Q: The target is the bacterial ribonuclease VapC: MTVAPTHLLDTSVYSQVLKPRPLPSVVRRWQQLGDDRLAISSICEAELLYGLALRGSERLYASYERALKDRLRMFAVDRAVAVAFAASKAAQREKGRMVADLDLLIAATAKAHGLVVATTNAKHFNLLEGLAVEDWSQ

The starting nanobody, numbered sequentially, is: EVQLVESGGGLVQPGGSLRLSCVGSGRTFNKFAVGWYRQAPGQEPEFLARIRSSGVARYADSVKGRFTISRDLAKSTVYLQMDYLKPEDTAVYYCNALLFGPAYDAWGQGTQVTVSS

This is the structural model for those sequences.
């Protein structure tokens, strides 16, 4: 039987896998849930890969290939995500708020698939209505 | 805590086959992806194959078509079937569970595979 994801990781959690000293709270929650309960958006993958490209480290990219590449279920920005994104962005504009598009796309992915966002930066997501968020920094 | 024990290594002639086993302990072993690596003396470790708890597998190009990874969740065991073995496949073979990242991964102690006439 295939286990369904329950959590969508943002980049602040996903990138911890590659750190020499990851946050113990992230390690514990990841291991408690297991890989099959965790997912990422294609946006989160893009942000991680951009960070690797800036660093230019062959060793770090090898660690990514070993520890992260093709590890978690990844959701694309498809029609359902696009619909959720458009609704969220319009609602934020009506409130006079300008949330970064990449954060909105991650949130829209979580909304479209009924997932809880796992983040160490809950402030990035607190203003978004109808979004379940867990703070993994503690 | 997850502990891994490899078995099934040995001496085999070129063209032969071996099946390696990686038995995991600990209640969370089945939640994690398990991979096989090999290391010959004086060389960097080489990734061979990885299987997720879902059964989805990936292979290094160097072993595609000759090696098959499989998983039996009921037995907490991951297998590597190696066919058409060549002398260049001689190495210590390690299984690895991806518990989080490189600092937290579980490794077995290794099993020697020697392919020789």
């Amino acid at each position: 039987m295939t286990v369904a994801p329950t959590h969508l990781l943002d980049t602040s959690v996903y990138s911890q896998v590659l750190k020499p000293r990851p946050l113990p709270s992230v390690v514990r929650r990841w291991q408690q849930l297991g890989d099959d309960r965790l997912a990422i958006s294609s946006i989160c993958e893009a942000e991680l890969l951009y960070g690797l490209a800036l660093r230019g480290s062959e060793r770090l990219y090898a660690s990514y290939e070993r520890a992260l590449k093709d590890r978690l279920r990844m959701f694309a920005v498809d029609r359902a995500v696009a619909v959720a994104f458009a609704a969220s962005k319009a609602a934020q504009r009506e409130k006079g708020r300008m949330v970064a598009d990449l954060d909105l796309l991650i949130a829209a992915t979580a909304k479209a698939h009924g997932l809880v966002v796992a983040t160490t930066n809950a402030k990035h997501f607190n203003l978004l209505e109808g979004l379940a968020v867990e703070d993994w920094s503690q | 805590e997850v502990q891994l024990v490899e078995s099934g290594g040995g001496l085999v002639q070129p063209g032969g086959s071996l099946r390696l086993s990686c038995v995991g302990s600990g209640r969370t072993f089945n939640k994690f992806a398990v991979g096989w690596y090999r290391q010959a003396p004086g060389q960097e470790p080489e990734f061979l194959a990885r299987i997720r708890s879902s059964g989805v597998a990936r292979y290094a190009d160097s072993v595609k078509g000759r090696f098959t990874i499989s998983r039996d969740l009921a037995k907490s065991t991951v297998y590597l079937q190696m066919d058409y073995l060549k002398p260049e496949d001689t190495a210590v073979y390690y299984c690895n569970a991806l518990l989080f990242g490189p600092a937290y991964d579980a490794w077995g102690q290794g099993t020697q595979v020697t392919v020789s006439s």

A: All structures and outcomes here are computed predictions, plausible but unverified by measurement.

Q: S53P/F100W would impair recognition of the target. True?

A: True, predicted recognition is impaired. In CDR2, Pro53 cannot donate serine's hydrogen bond to target Asp36. In CDR3, Trp100 occupies phenylalanine's largely hydrophobic pocket, but binder Tyr104 loses target Pro22 and Val27. Either replacement could be responsible.

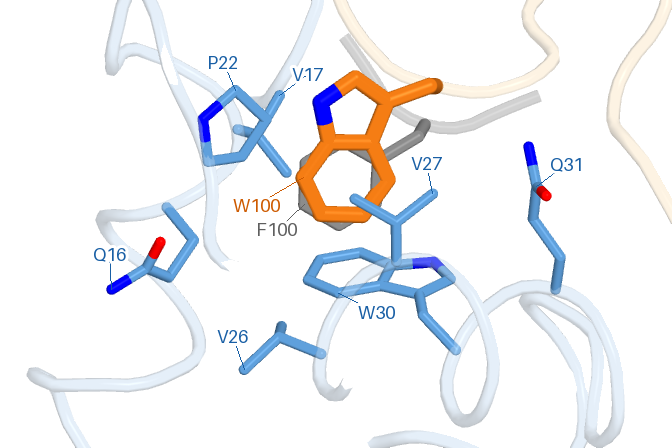
F100W (old side chain gray, new orange) is shown among blue target residues including Val17, Pro22, Val27 and Trp30. These views use one predicted model apiece and draw its polar contacts as dashes; the text counts only contacts that most of the models share.

Q: Judge the R52K design: does binding drop?

A: No, predicted binding climbs, making this the incumbent. Arg52 hydrogen-bonds to the backbone of target Arg71; Lys52 bonds to that of target Asp70 and rests against Arg71. The slimmer cation may fit this loop better.

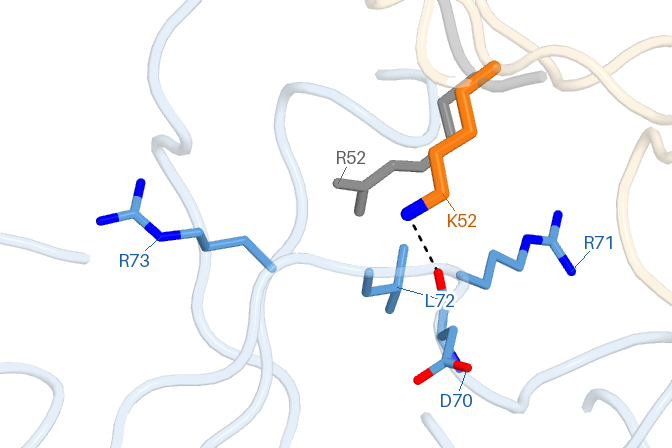
R52K is shown beside target Asp70 and Arg71.

Q: Does L98D/Y104F make the binder stick better?

A: No, modelled binding is far worse. Phe104 keeps tyrosine's contacts, but Asp98 only grazes the target where leucine lies against its Ala67 and Arg71. Putting a charge in that snug site is probably costly.

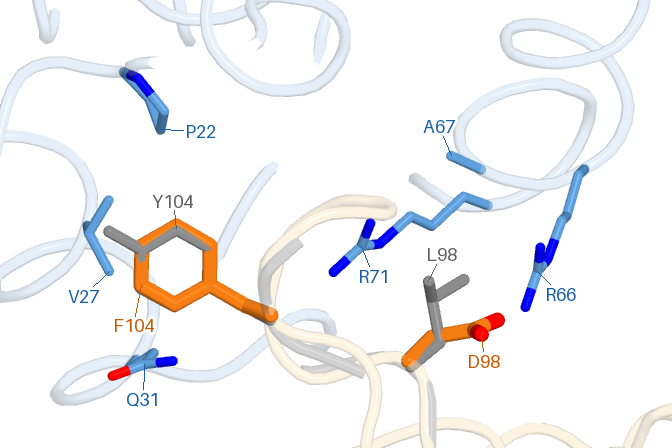
L98D/Y104F is shown with target Pro22, Val27, Ala67 and Arg71.

Q: K31E would impair recognition. True?

A: True, computed recognition suffers. In CDR1, Lys31 bonds to the backbone of target Gln32 and touches Gly34, whereas Glu31 finds no lasting partner. The target's nearby Asp35 and Asp36 may repel it.

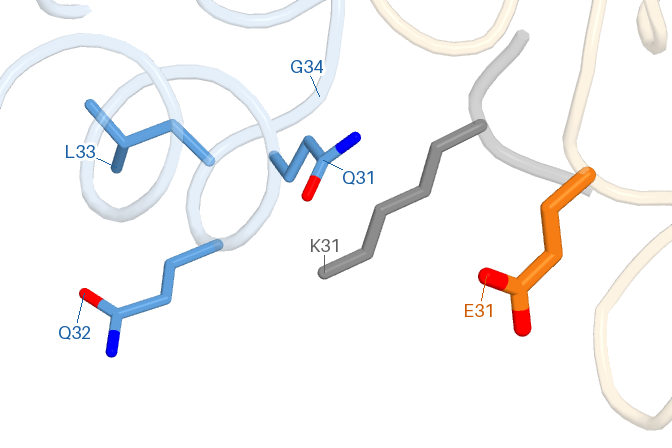
K31E is shown beside target Gln32 and Gly34.

Q: Judge N96T/D105H: does binding drop?

A: Yes, predicted binding drops. Asn96 only brushes target Arg66, while Asp105 forms a salt bridge with it. Neither replacement holds a contact, and the lost charge pair is the likelier cause.

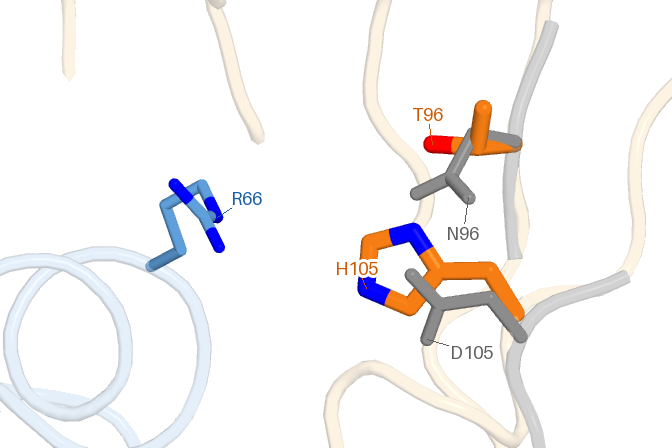
N96T/D105H is shown with target Arg66.

Q: Does S53H/D105G improve binding?

A: No, it is expected to be much weaker. His53 touches target Asp36 without serine's hydrogen bond, and Gly105 gives up the bridge to target Arg66. Both losses may contribute.

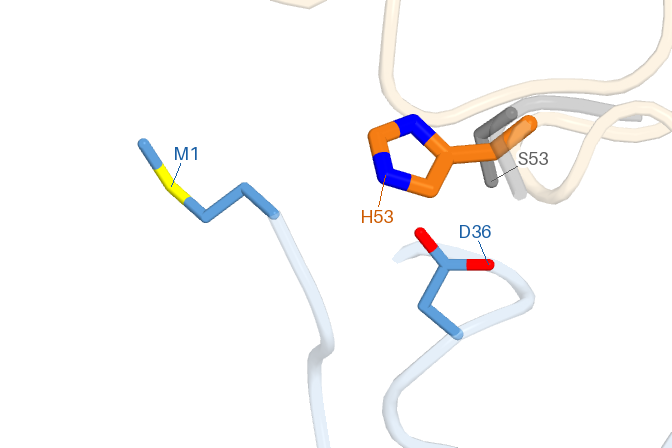
S53H is shown with target Met1 and Asp36.

Q: R58E/D105G would impair recognition. True?

A: True, and severely, by prediction. The bridge to target Arg66 disappears again. Arg58 only skims target Lys69, while Glu58 sits near target Asp70, probably adding repulsion.

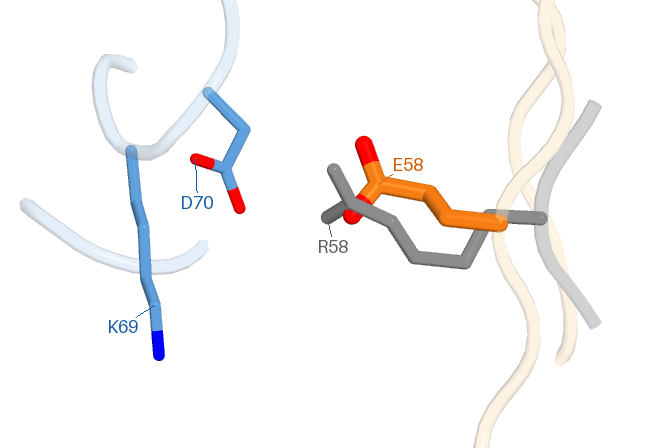
R58E is shown with target Lys69 and Asp70.

Q: Judge S54D/G101Y: does binding drop?

A: Yes, modelled binding drops sharply. Gly101 hardly reaches the target, whereas Tyr101 meets its Val17 and hydrogen-bonds to its Ser63. Asp54 loses serine's faint contacts, and binder Lys52 comes off target Arg71. The contacts explain the drop poorly; perhaps the loop needs glycine's flexibility, or target Asp36 repels Asp54.

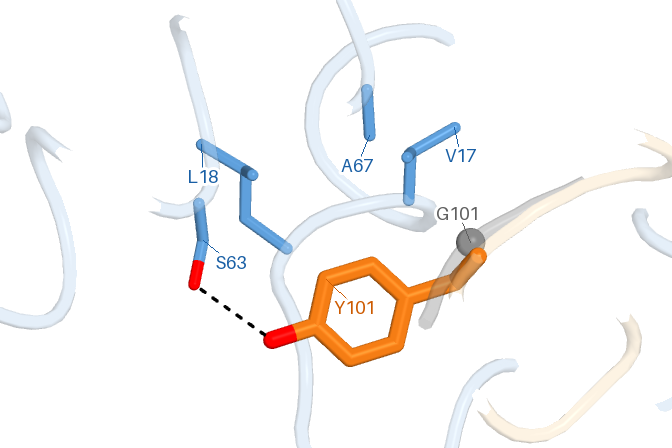
G101Y is shown with target Val17 and Ser63.

Q: Does A33P/L99P make the binder stick better?

A: Yes, predicted binding improves, and both join R52K in the incumbent. Ala33 only grazes target Asp35, while Pro33 settles against target Arg71. Position 99 stays in light contact. Prolines may stiffen the loops in a useful shape, though neither is tested alone.

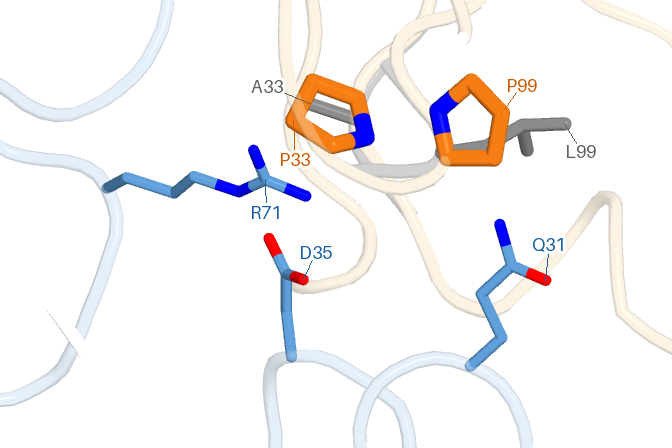
A33P/L99P is shown with target Gln31, Asp35 and Arg71.

Q: P33N/L98Y would impair recognition. True?

A: True, computed recognition is far poorer. Asn33 scarcely reaches target Arg71, and Tyr98 loses leucine's backbone hydrogen bond to it. Binder Lys31 also lets go of the target. A looser CDR1 and a bulky ring could both disturb the fit.

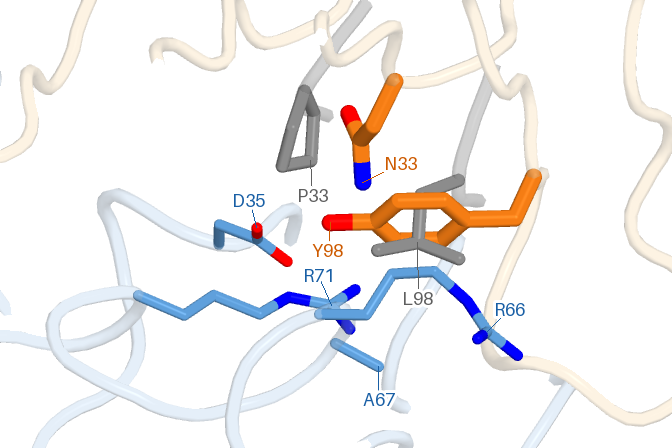
P33N/L98Y is shown with target Asp35, Ala67 and Arg71.

Q: Judge L98Q: does binding drop?

A: No, predicted binding holds steady, and the incumbent keeps Leu98. Gln98 retains the backbone bond to target Arg71 and trades leucine's packing against target Arg66 and Ala67 for a hydrogen bond to Arg66's backbone, apparently an even exchange.

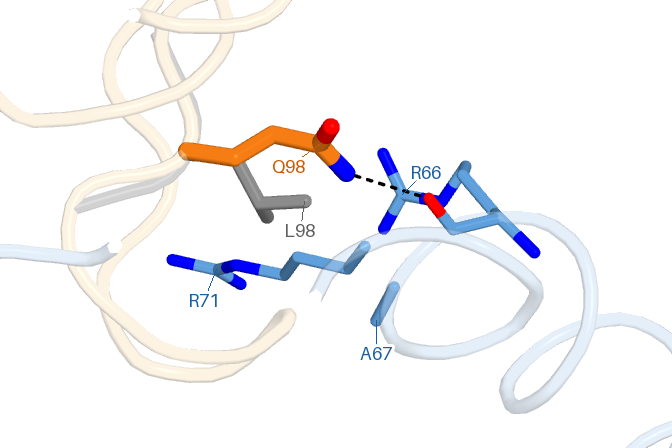
L98Q is shown with target Arg66, Ala67 and Arg71.

Q: Does F100W/D105N improve binding?

A: No, modelled binding is far worse, and the binder cannot be placed reliably. New contacts are therefore unknown, but asparagine lacks the charge that pairs with target Arg66, and tryptophan may crowd Phe100's pocket.

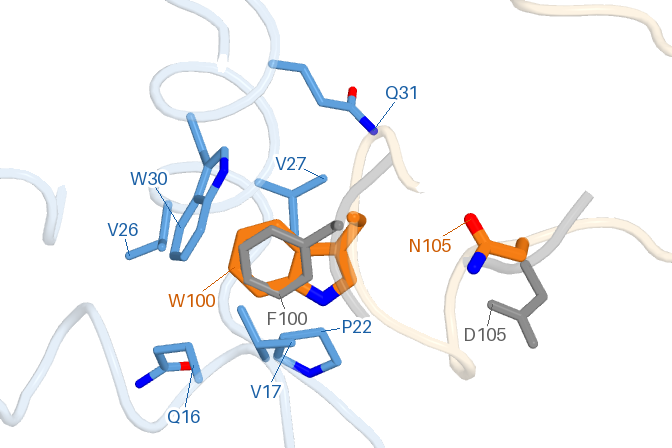
F100W/D105N is shown with target residues including Val17, Val27 and Trp30.

Q: P33A/S53T would impair recognition. True?

A: True, the predicted loss is large. Thr53 preserves the hydrogen bond to target Asp36, while Ala33 loses proline's contact with target Arg71. That suggests Pro33 matters, although threonine's extra methyl may also cost something.

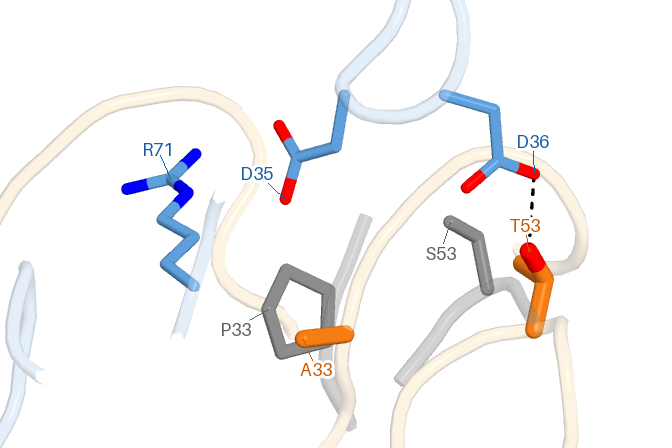
P33A/S53T is shown with target Asp35, Asp36 and Arg71.

Q: Judge P33M/S53N: does binding drop?

A: Yes, computed binding drops. Met33 still lies against target Arg71 and Asn53 still bonds to target Asp36, but binder Lys31 loses its hold on target Gln32, Gly34 and Asp35. Loop shape may matter beyond the local contact.

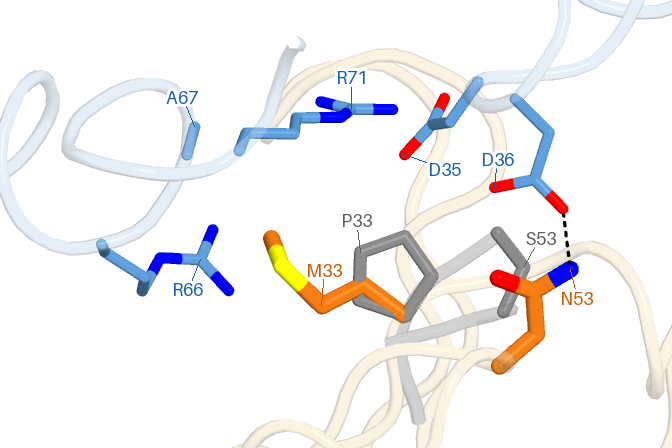
P33M/S53N is shown with target Asp35, Asp36 and Arg71.

Q: Does F100K make the binder stick better?

A: No, predicted binding is much worse, with no dependable arrangement of the complex. Phe100 nestles among target Gln16, Val17, Pro22, Val26, Val27 and Trp30. Such a greasy pocket presumably cannot repay the cost of burying lysine's charge.

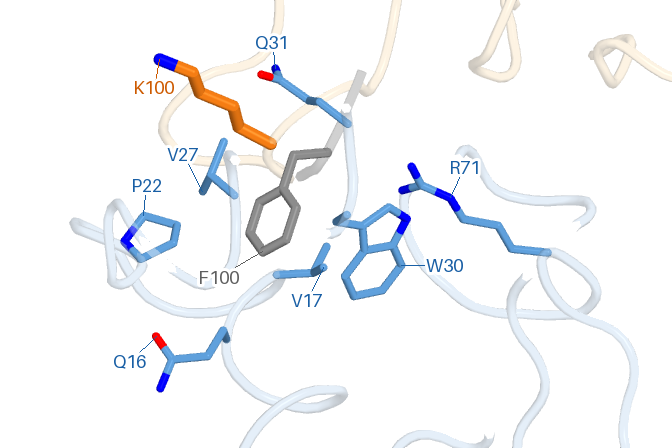
F100K is shown with target residues including Val17, Pro22 and Trp30.

Q: T28V would impair recognition. True?

A: Not true; modelled recognition stays steady, and the incumbent is unchanged. Both side chains only brush target Gln31, so this edge of CDR1 seems indifferent to swapping a hydroxyl for a methyl.

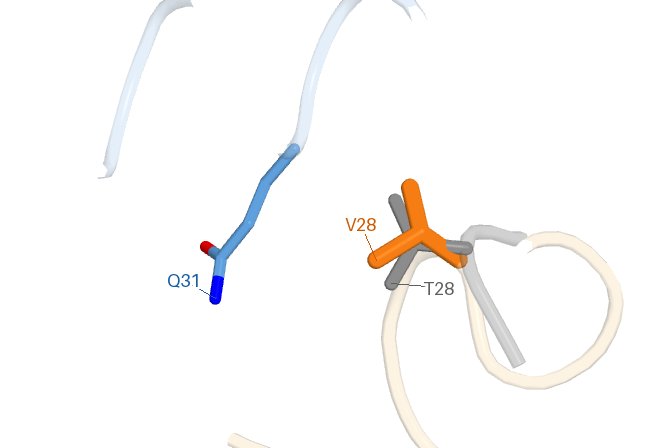
T28V is shown beside target Gln31.

Q: Judge P102L/D105E: does binding drop?

A: No, predicted binding climbs, and this becomes the incumbent. Leu102 keeps proline's contact with target Ala67 and adds target Ser63, although binder Leu98 leaves Ala67. Glu105 preserves the salt bridge to target Arg66. Broader packing, longer reach or both may help.

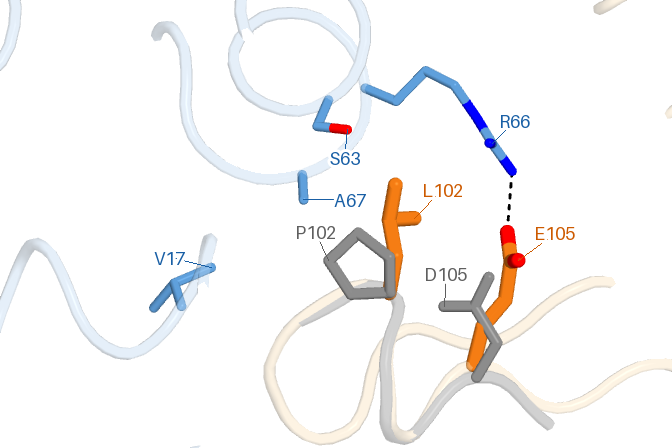
P102L/D105E is shown with target Ser63, Arg66 and Ala67.

Q: Does F32R/S53G improve binding?

A: No, it is expected to be far weaker, and the binder's placement becomes uncertain. Gly53 lacks the hydroxyl that bonds to target Asp36. Phe32 lightly touches target Asp35 and Arg71, and the latter might repel an arginine.

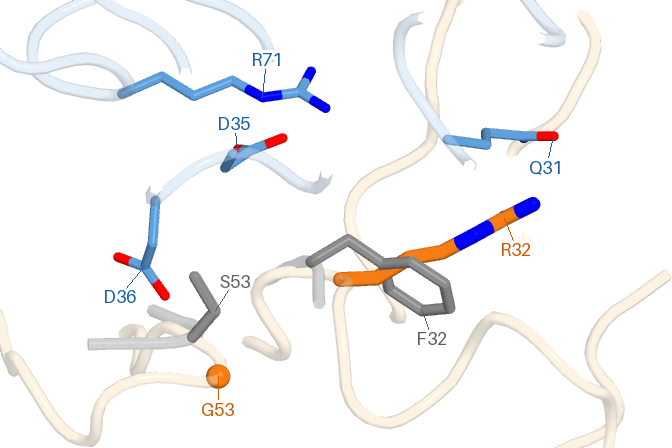
F32R/S53G is shown with target Asp35, Asp36 and Arg71.

Q: Which design is best overall?

A: A33P/R52K/L99P/P102L/D105E, predicted to bind far better than the start, with a confidently modelled interface: EVQLVESGGGLVQPGGSLRLSCVGSGRTFNKFPVGWYRQAPGQEPEFLARIKSSGVARYADSVKGRFTISRDLAKSTVYLQMDYLKPEDTAVYYCNALPFGLAYEAWGQGTQVTVSS

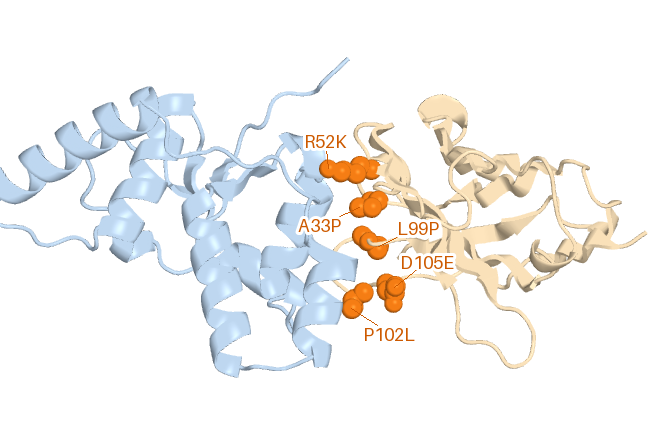
The whole final complex shows the target in pale blue and the binder in pale orange, with side chains that differ from the start as orange spheres.

Q: What does this target want from a binder?

A: In CDR3, the predictions favor Phe100 in the target's hydrophobic pocket, Tyr104 against target Pro22 and Val27, and an acid at 105 facing target Arg66. Position 98 accepts leucine or glutamine, both keeping a backbone bond to target Arg71.

In the other loops, they favor Lys31 and Lys52 donating hydrogen bonds to the target's backbone, and the small hydroxyl of Ser53 facing target Asp36. Rigid Pro33 and Pro99 are favored as a pair, as are Leu102 and Glu105.

They disfavor lysine at 100 and glutamate at 31. Paired replacements also argue, less directly, against tryptophan at 100, aspartate or tyrosine at 98, replacing Pro33 or Ser53, and removing the negative charge at 105.